# Binder substitutions around a loop phenylalanine of a PDZ domain

A phenylalanine sits in a loop just beyond a helix of the target, a PDZ domain-containing protein from Ovalentaria. It is the only aromatic residue at the site, and an 82-residue, three-helix minibinder is modelled against it. All structures and binding outcomes here are inferred by computation, not observed in experiments.

Target sequence: MERRGRAGLQPAGAGEGGGWVLVEARLQGGAPWGFTVQGGLEHGQPLIISKVEEGGKADSVERPLLAGDEIIIINGVELSGYRQEAIALIKGSFKTLQLTVRRFLSTYFSCHLVKSGENSSFL

Starting binder: GPFTKKDIKKLKKKFMKRLKKHKKKTKEYLKKEKLSKKVRKKVLKNYDEDEKEFEEEFEEFMENGQSEETYEFLQEIKKMMQ

Predicted starting complex, target first:
């Protein structure tokens, strides 16, 4: 029998370090959109959603944005990574703002390690 | 009660003027920050699409009168005008 154990499974998605998904969000009604960003290539960092306001537009759509999401596309424009580019596209969104973000998912086995005290902890 | 047609036309005029002013300020920002042609073109195209969409929604409201959908449109417009 050639069953493989689950220890060798990887989550769905691409890239090293586990699985991820792309999430598309379409916000409507104009600013404020209900989120903040941090980072950017100006500082050698990915452009990350830092806060999502509870009950705001980013929180109230079918697939809400979450803190930790990496912004990769705004209004169909694939970002170079610079924050000023993202800010221009967001400021230029009068009625609608469409975002594609990359969201990493925890692995199945990582979740099983949470209970071992100091070795792993997921919050 | 509901807005008269005259009130709606006045609201549309003020709203579209606000949209064009917003567009002008964004264009100044795009120049100041020396953003790429790709980014500038997309931003301006989005304004053109928004202008067209709002023109159509105001026209539809004027033709179809008071419904739940048109009431929600008015509330959205009022919020954006604040």
């Amino acid at each position: 029998m050639e069953r493989r154990g689950r220890a060798g499974l990887q989550p769905a998605g691409a890239g090293e370090g586990g699985g991820w998904v792309l999430v598309e969000a379409r916000l409507q009604g104009g600013a404020p959109w209900g989120f903040t960003v941090q980072g950017g290539l100006e500082h050698g960092q990915p452009l990350i959603i830092s806060k999502v306001e509870e009950g705001g537009k980013a929180d109230s759509v079918e697939r809400p944005l979450l803190a930790g999401d990496e912004i990769i596309i705004i209004n169909g424009v694939e970002l170079s990574g610079y924050r000023q580019e993202a800010i221009a596209l967001i400021k230029g969104s009068f009625k609608t703002l469409q975002l594609t973000v990359r969201r990493f998912l925890s692995t199945y086995f990582s979740c099983h390690l949470v209970k071992s005290g100091e070795n792993s902890s997921f919050l | 009660g509901p807005f008269t047609k005259k009130d709606i036309k006045k609201l549309k005029k003020k709203f579209m003027k606000r949209l064009k002013k917003h567009k002008k300020k964004t264009k100044e920002y795009l120049k100041k920050e020396k953003l790429s042609k790709k980014v500038r073109k997309k931003v301006l195209k989005n304004y053109d699409e928004d202008e067209k969409e709002f023109e159509e929604e105001f026209e539809e409201f004027m033709e179809n009168g008071q419904s739940e959908e048109t009431y929600e449109f008015l509330q959205e417009i009022k919020k954006m005008m604040q």

That phenylalanine is target Phe94, initially surrounded by binder Phe15, Leu19, His22, Phe54 and Met80. Next to it, target Lys95 pairs with binder Glu53 and Glu57. The target helix, from Gln84 to Gly92, meets binder Tyr29, Leu35, Val39, Val43 and Tyr47.

Every substitution is in the binder. Each candidate is compared with the parent, the best design up to that point.

## p.Lys42Phe

With p.Lys42Phe, the candidate is a much poorer predicted binder. In the parent, Lys42 on helix 2 lies against target Asn75 and Val77 and hydrogen-bonds to the Asn75 backbone. The candidate has no reliable binding pose, perhaps because a rigid ring cannot fit where a flexible chain does.

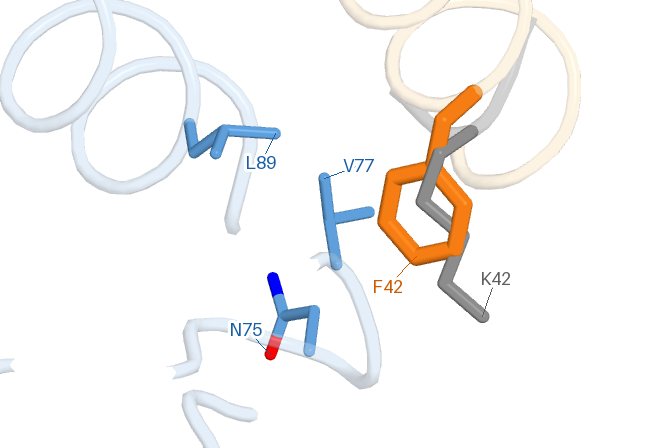
Close-up of p.Lys42Phe, with the old side chain in gray, the new one in orange, and target Asn75, Val77 and Leu89 in blue. Dashes in these pictures mark polar contacts in a single prediction; the discussion ignores those that don't recur across predictions.

## p.Thr26His + p.Glu53Tyr

The pair p.Thr26His + p.Glu53Tyr gives a poorer predicted binder. On helix 1, Thr26 only grazes the target, whereas histidine hydrogen-bonds to the backbone of target Ala88. On helix 2, Tyr53 still touches target Lys95 but cannot form the glutamate's salt bridge. Binder Tyr29 also loses target Ala88 and Lys91, so the larger residue at 26 may displace its neighbour.

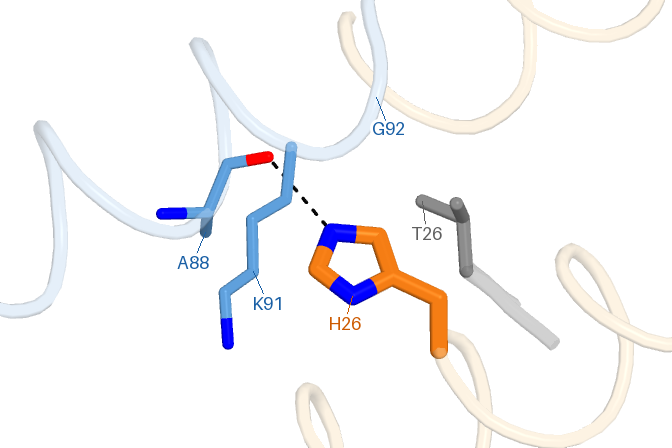
p.Thr26His beside target Ala88, Lys91 and Gly92.

## p.Tyr29His + p.Phe54Arg

Combining p.Tyr29His + p.Phe54Arg yields a far poorer predicted binder. In the parent, Tyr29 on helix 1 covers target Ile87, Ala88 and Lys91, while Phe54 on helix 2 rests against target Phe94 and Lys95. No dependable pose remains. Both replacements are more polar and arginine brings a positive charge toward Lys95, so either could be responsible.

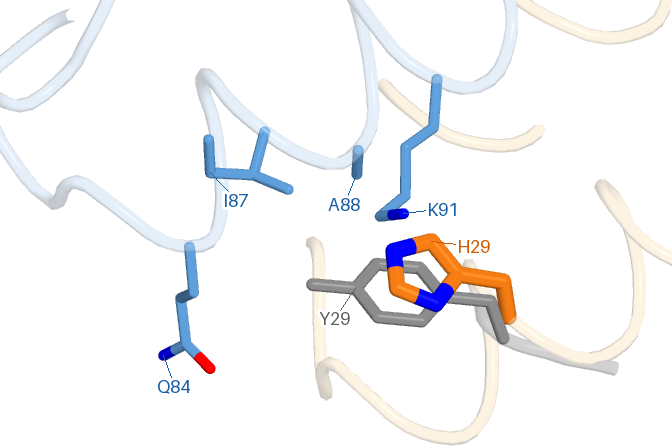
p.Tyr29His overlaid on the parent's pose, near target Gln84, Ile87, Ala88 and Lys91.

## p.His22Asn + p.Glu57Arg

The candidate with p.His22Asn + p.Glu57Arg is a much poorer predicted binder, and its placement is uncertain. It gives up the helix 1 ring that touches target Phe94 and reverses a helix 2 charge that pairs with target Lys95. Lost ring contact and electrostatic repulsion are both plausible causes.

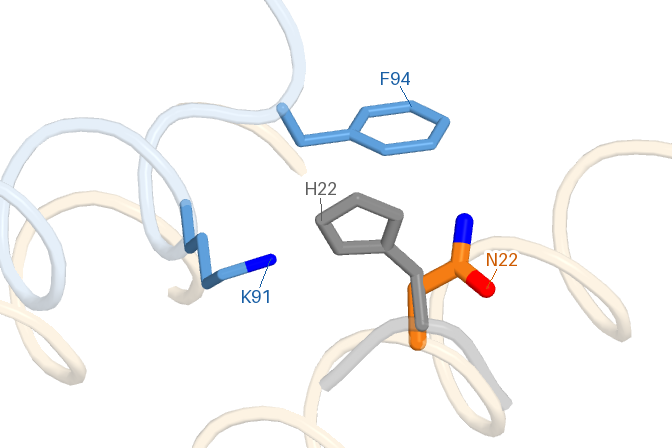
p.His22Asn overlaid on the parent's pose, near target Lys91 and Phe94.

## p.Val39Ile + p.Tyr47Ala

With p.Val39Ile + p.Tyr47Ala, both on helix 2, the candidate is a comparable predicted binder, and the parent stays. Ile39 keeps the valine's contact with target Glu85 but loses Leu89. Ala47 touches target Phe94 where tyrosine touches Gly92. The large ring at 47 seems dispensable, at least in this pairing.

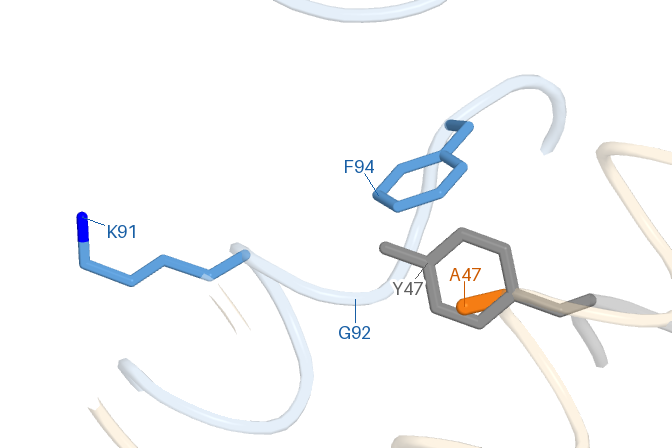
p.Tyr47Ala beside target Lys91, Gly92 and Phe94.

## p.Thr26Arg + p.Glu33Pro

Introducing p.Thr26Arg + p.Glu33Pro makes a poorer predicted binder. Thr26 and the loop residue Glu33 are marginal contacts, and neither replacement holds on to the target. Binder Ser36 gains hydrogen bonds to target Glu85, but binder Phe15 and Leu19 leave target Phe94. The binder appears to shift at the expense of its hydrophobic contacts.

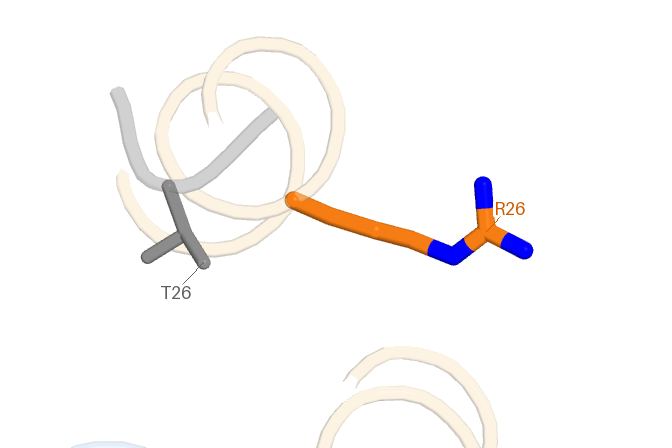
p.Thr26Arg, with the parent overlaid on the new pose and no target residue near enough to draw.

## p.Leu19Lys + p.Asp50Arg

The result of p.Leu19Lys + p.Asp50Arg is a far poorer predicted binder. Lys19 on helix 1 still touches target Phe94, as leucine does. On helix 2, Asp50 only skims target Phe94 and Lys95, while arginine reaches Asn75 and hydrogen-bonds to Thr96. Binder Phe54 loses Phe94, the salt bridge from binder Glu53 breaks, and binder Arg18 ends up near Lys95. Extra positive charge probably suits this lysine-bearing loop badly.

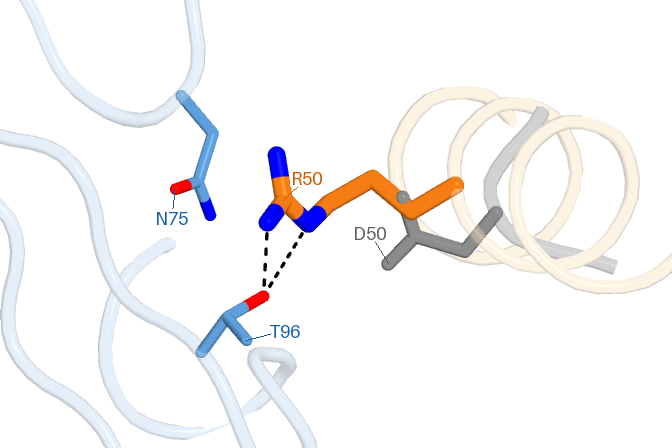
p.Asp50Arg near target Asn75 and Thr96, with the parent overlaid on the new pose.

## p.Leu35Tyr + p.Asp50Glu

A much poorer predicted binder comes from p.Leu35Tyr + p.Asp50Glu, with no trustworthy pose. Leu35, in the loop after helix 1, fits against target Gln84 and Ala88, where tyrosine may be too bulky. Glu50 keeps the aspartate's charge but is longer, so size could matter at either position.

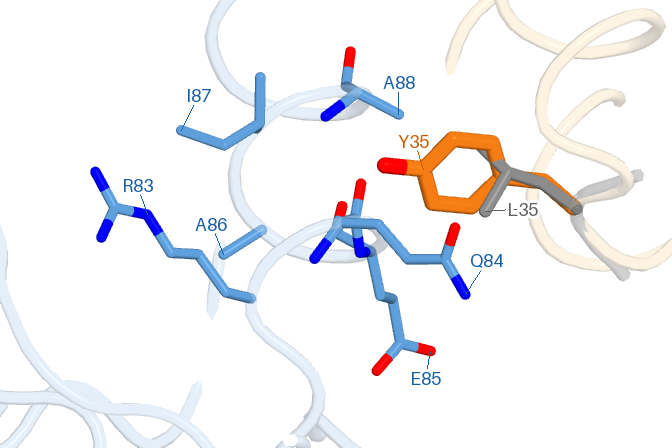
p.Leu35Tyr overlaid on the parent's pose, along target residues Arg83 to Ala88.

## p.Lys38Arg + p.Tyr47His

With p.Lys38Arg + p.Tyr47His, the candidate is a better predicted binder and becomes the parent. On helix 2, arginine turns the lysine's faint contact into a hydrogen bond with the backbone of target Glu78. His47 hydrogen-bonds to the backbone of target Gly92, which tyrosine only leans against. Binder His22 also gains a bond to the target Lys91 backbone, and binder Arg18 reaches target Phe94. Carbonyls at the end of a helix are natural partners for such donors, though neither substitution can be credited alone.

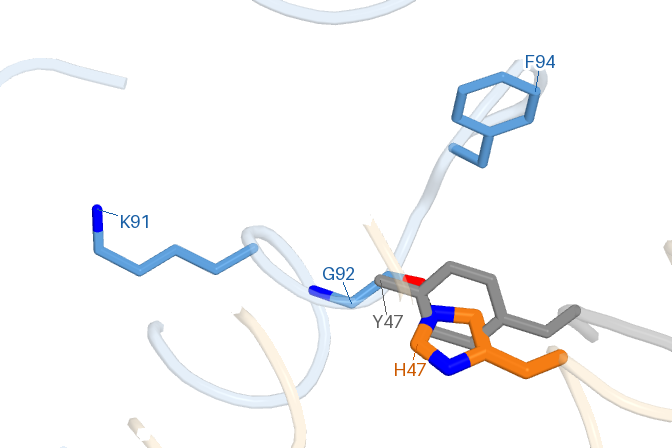
p.Tyr47His beside target Lys91, Gly92 and Phe94.

## p.Tyr29Ala + p.Phe54Leu

The pair p.Tyr29Ala + p.Phe54Leu is a far poorer predicted binder and cannot be placed reliably. In this parent, Tyr29 hydrogen-bonds to target Gln84 and covers Ala88 and Lys91, while Phe54 meets target Phe94 and Lys95. Both replacements are nonpolar, which suggests that ring size or shape matters at one or both positions.

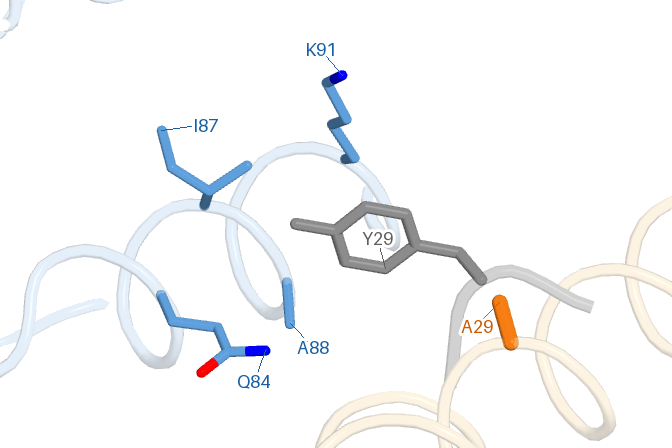
p.Tyr29Ala beside target Gln84, Ile87, Ala88 and Lys91.

## p.Glu76Ser

On its own, p.Glu76Ser gives an essentially equivalent predicted binder and is not kept. Glu76 on helix 3 forms a salt bridge with target Lys95, which serine scarcely reaches. This bridge seems optional, possibly because it is exposed to solvent and other acidic residues lie nearby.

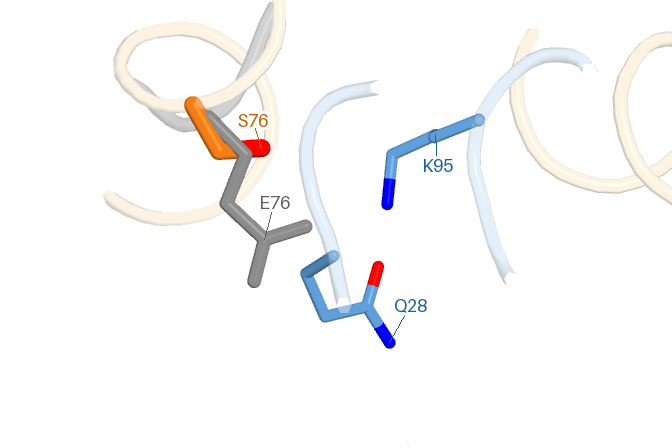
p.Glu76Ser beside target Gln28 and Lys95.

## p.Asp50Leu

The single substitution p.Asp50Leu produces a much poorer predicted binder with no settled pose. Asp50 only brushes target Phe94 in the parent, so its contacts do not explain the loss. Arginine and glutamate here also appear in poorer candidates, suggesting a need for a short acidic side chain.

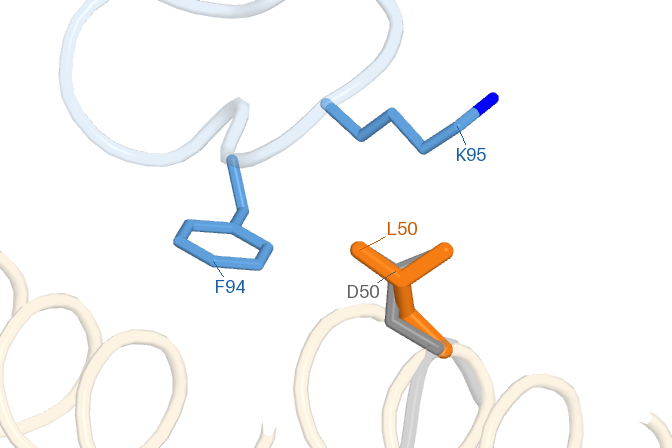
p.Asp50Leu overlaid on the parent's pose, near target Phe94 and Lys95.

## p.Asn46His

With p.Asn46His, the candidate is a better predicted binder and takes over as parent. Asn46 on helix 2 hardly reaches target Asn75 and Gly92. Histidine rests against target Asn75 and Ser93 and hydrogen-bonds to both the backbone and side chain of Thr96. Its polar ring likely fills this polar patch well enough to outweigh binder Val39 losing target Leu89.

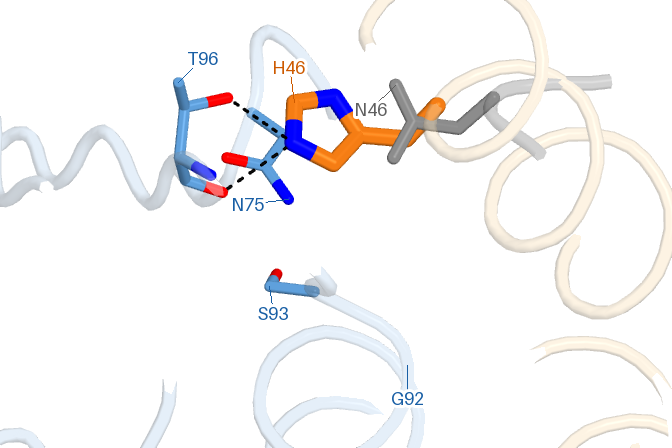
p.Asn46His among target Asn75, Gly92, Ser93 and Thr96.

## p.Arg38Thr + p.Glu53Pro

The combination p.Arg38Thr + p.Glu53Pro is neither a better nor a poorer predicted binder, and the parent stands. Arg38, by now salt-bridged to target Glu85, and Glu53, only just reaching target Lys95 and Thr96, give way to residues with no lasting contact. Binder Asp50 gains a hydrogen bond to the target Phe94 backbone, which may compensate. Neither charge appears essential in this parent.

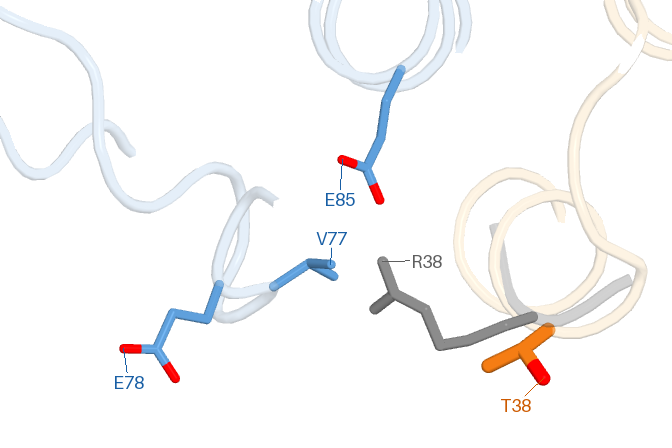
p.Arg38Thr near target Val77, Glu78 and Glu85.

## p.Met80Gln

By itself, p.Met80Gln makes a far poorer predicted binder. Met80 on helix 3 lies against target Gly29, Phe94 and Lys95. Glutamine stays on Gly29 and hydrogen-bonds to its backbone but loses the other two. The side chains are similar in length, so the likely cost is replacing nonpolar surface with an amide beside Phe94.

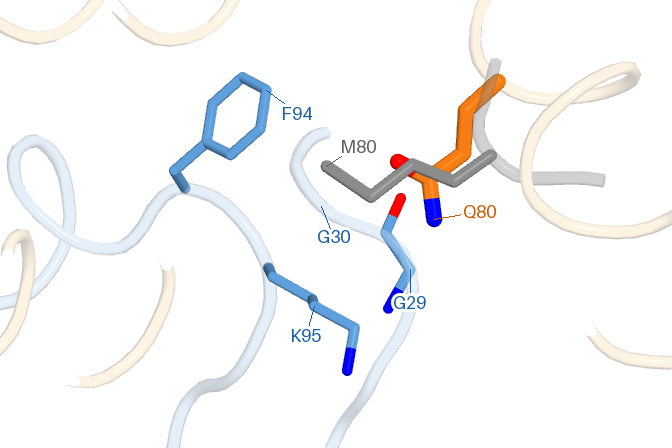
p.Met80Gln among target Gly29, Gly30, Phe94 and Lys95.

## p.Asp7Glu + p.Tyr29Trp

Together, p.Asp7Glu + p.Tyr29Trp give a better predicted binder, and both pass into the new parent. Position 7 on helix 1 stays clear of the target with either residue. Trp29 keeps the tyrosine's contacts with target Ala88 and Lys91 and adds Ile87. A broader ring plausibly covers more of this helix face, consistent with the smaller histidine and alanine appearing in poorer candidates, although tryptophan is not tested alone.

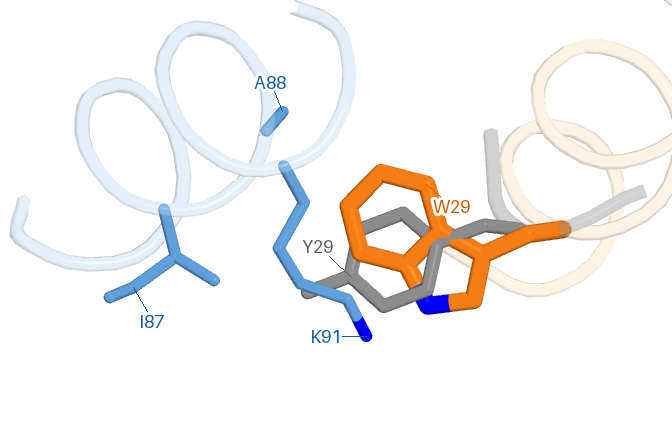
p.Tyr29Trp against target Ile87, Ala88 and Lys91.

## p.Thr26Val + p.Lys42Ala

With p.Thr26Val + p.Lys42Ala, the candidate is a similar predicted binder and is not carried forward. Val26 sits more closely against target Gly92 than threonine does, while binder His47 moves from Gly92 to target Phe94. Ala42 gives up most of the lysine's contact with target Val77. That tolerance suggests the earlier trouble with phenylalanine at 42 comes from bulk more than from losing lysine.

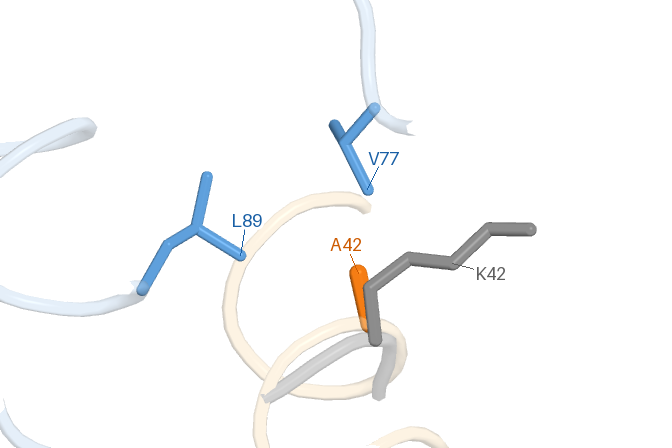
p.Lys42Ala near target Val77 and Leu89.

## p.Phe15Tyr + p.Leu19Met

The helix 1 pair p.Phe15Tyr + p.Leu19Met is a poorer predicted binder. As in the parent, both positions touch target Phe94, and position 15 also touches Lys95. Elsewhere, binder Glu53 gains a salt bridge with target Arg26, but binder His47 loses its hydrogen bond to target Gly92 and binder Glu76 leaves target Gln28. The contacts offer no clear explanation, since that hydrogen bond also disappears in the preceding candidate without penalty.

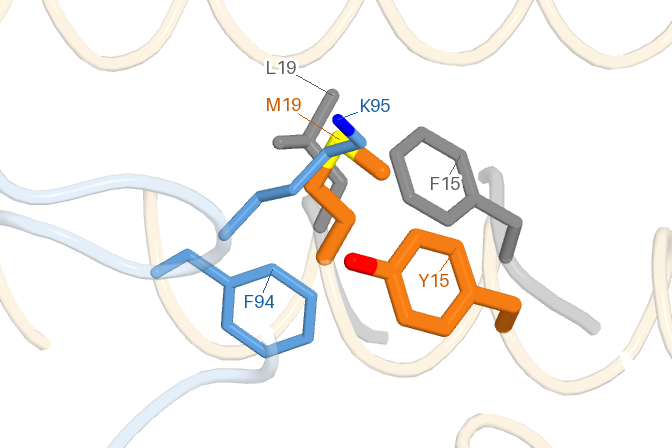
p.Phe15Tyr + p.Leu19Met beside target Phe94 and Lys95.

## The resulting design

The best design carries p.Asp7Glu + p.Tyr29Trp + p.Lys38Arg + p.Asn46His + p.Tyr47His. It is a far better predicted binder than the starting design, and its interface is modelled with confidence.

Final binder: GPFTKKEIKKLKKKFMKRLKKHKKKTKEWLKKEKLSKRVRKKVLKHHDEDEKEFEEEFEEFMENGQSEETYEFLQEIKKMMQ

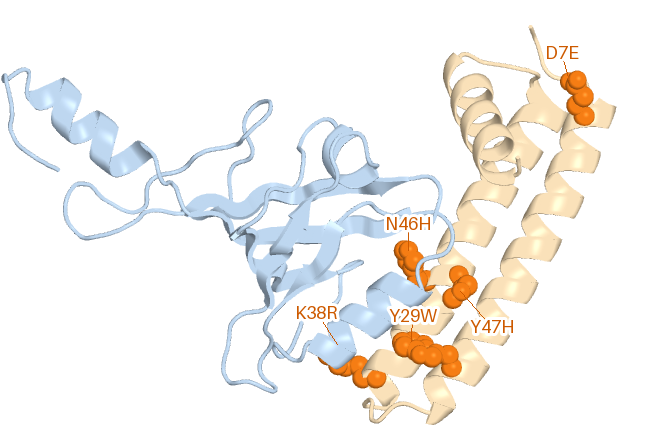
The whole final complex, with the target in pale blue, the binder in pale orange and the side chains that differ from the start as orange spheres.

## What the predictions favor at this site

Around target Phe94, the predictions favor a largely nonpolar enclosure of binder Phe15, Leu19 and Met80, joined by Arg18 and His22. Methionine at 80 has the most direct support. Binder Phe54 is worth keeping too, although it is never changed alone and is not among the final contacts.

Along the target helix, they favor a large aromatic at binder position 29, with tryptophan in the best design, and aliphatic residues at 35, 39 and 43. Where that helix ends, histidines at binder positions 22 and 47 bond to the backbone of target Lys91 and Gly92. Binder His46, the only improvement isolated by a single substitution, bonds to target Asn75 and Thr96.

Beside target Lys95, the favored residue is aspartate at binder position 50, which in the final model hydrogen-bonds to the Lys95 backbone and to Thr96. The charges at binder positions 38, 53 and 76 appear more negotiable.

The predictions argue against a bulky ring at 42, a polar amide at 80 and any tested replacement of Asp50. On weaker evidence from paired substitutions, they also disfavor larger residues at 26 and 35, smaller ones at 29, and added positive charge near target Lys95.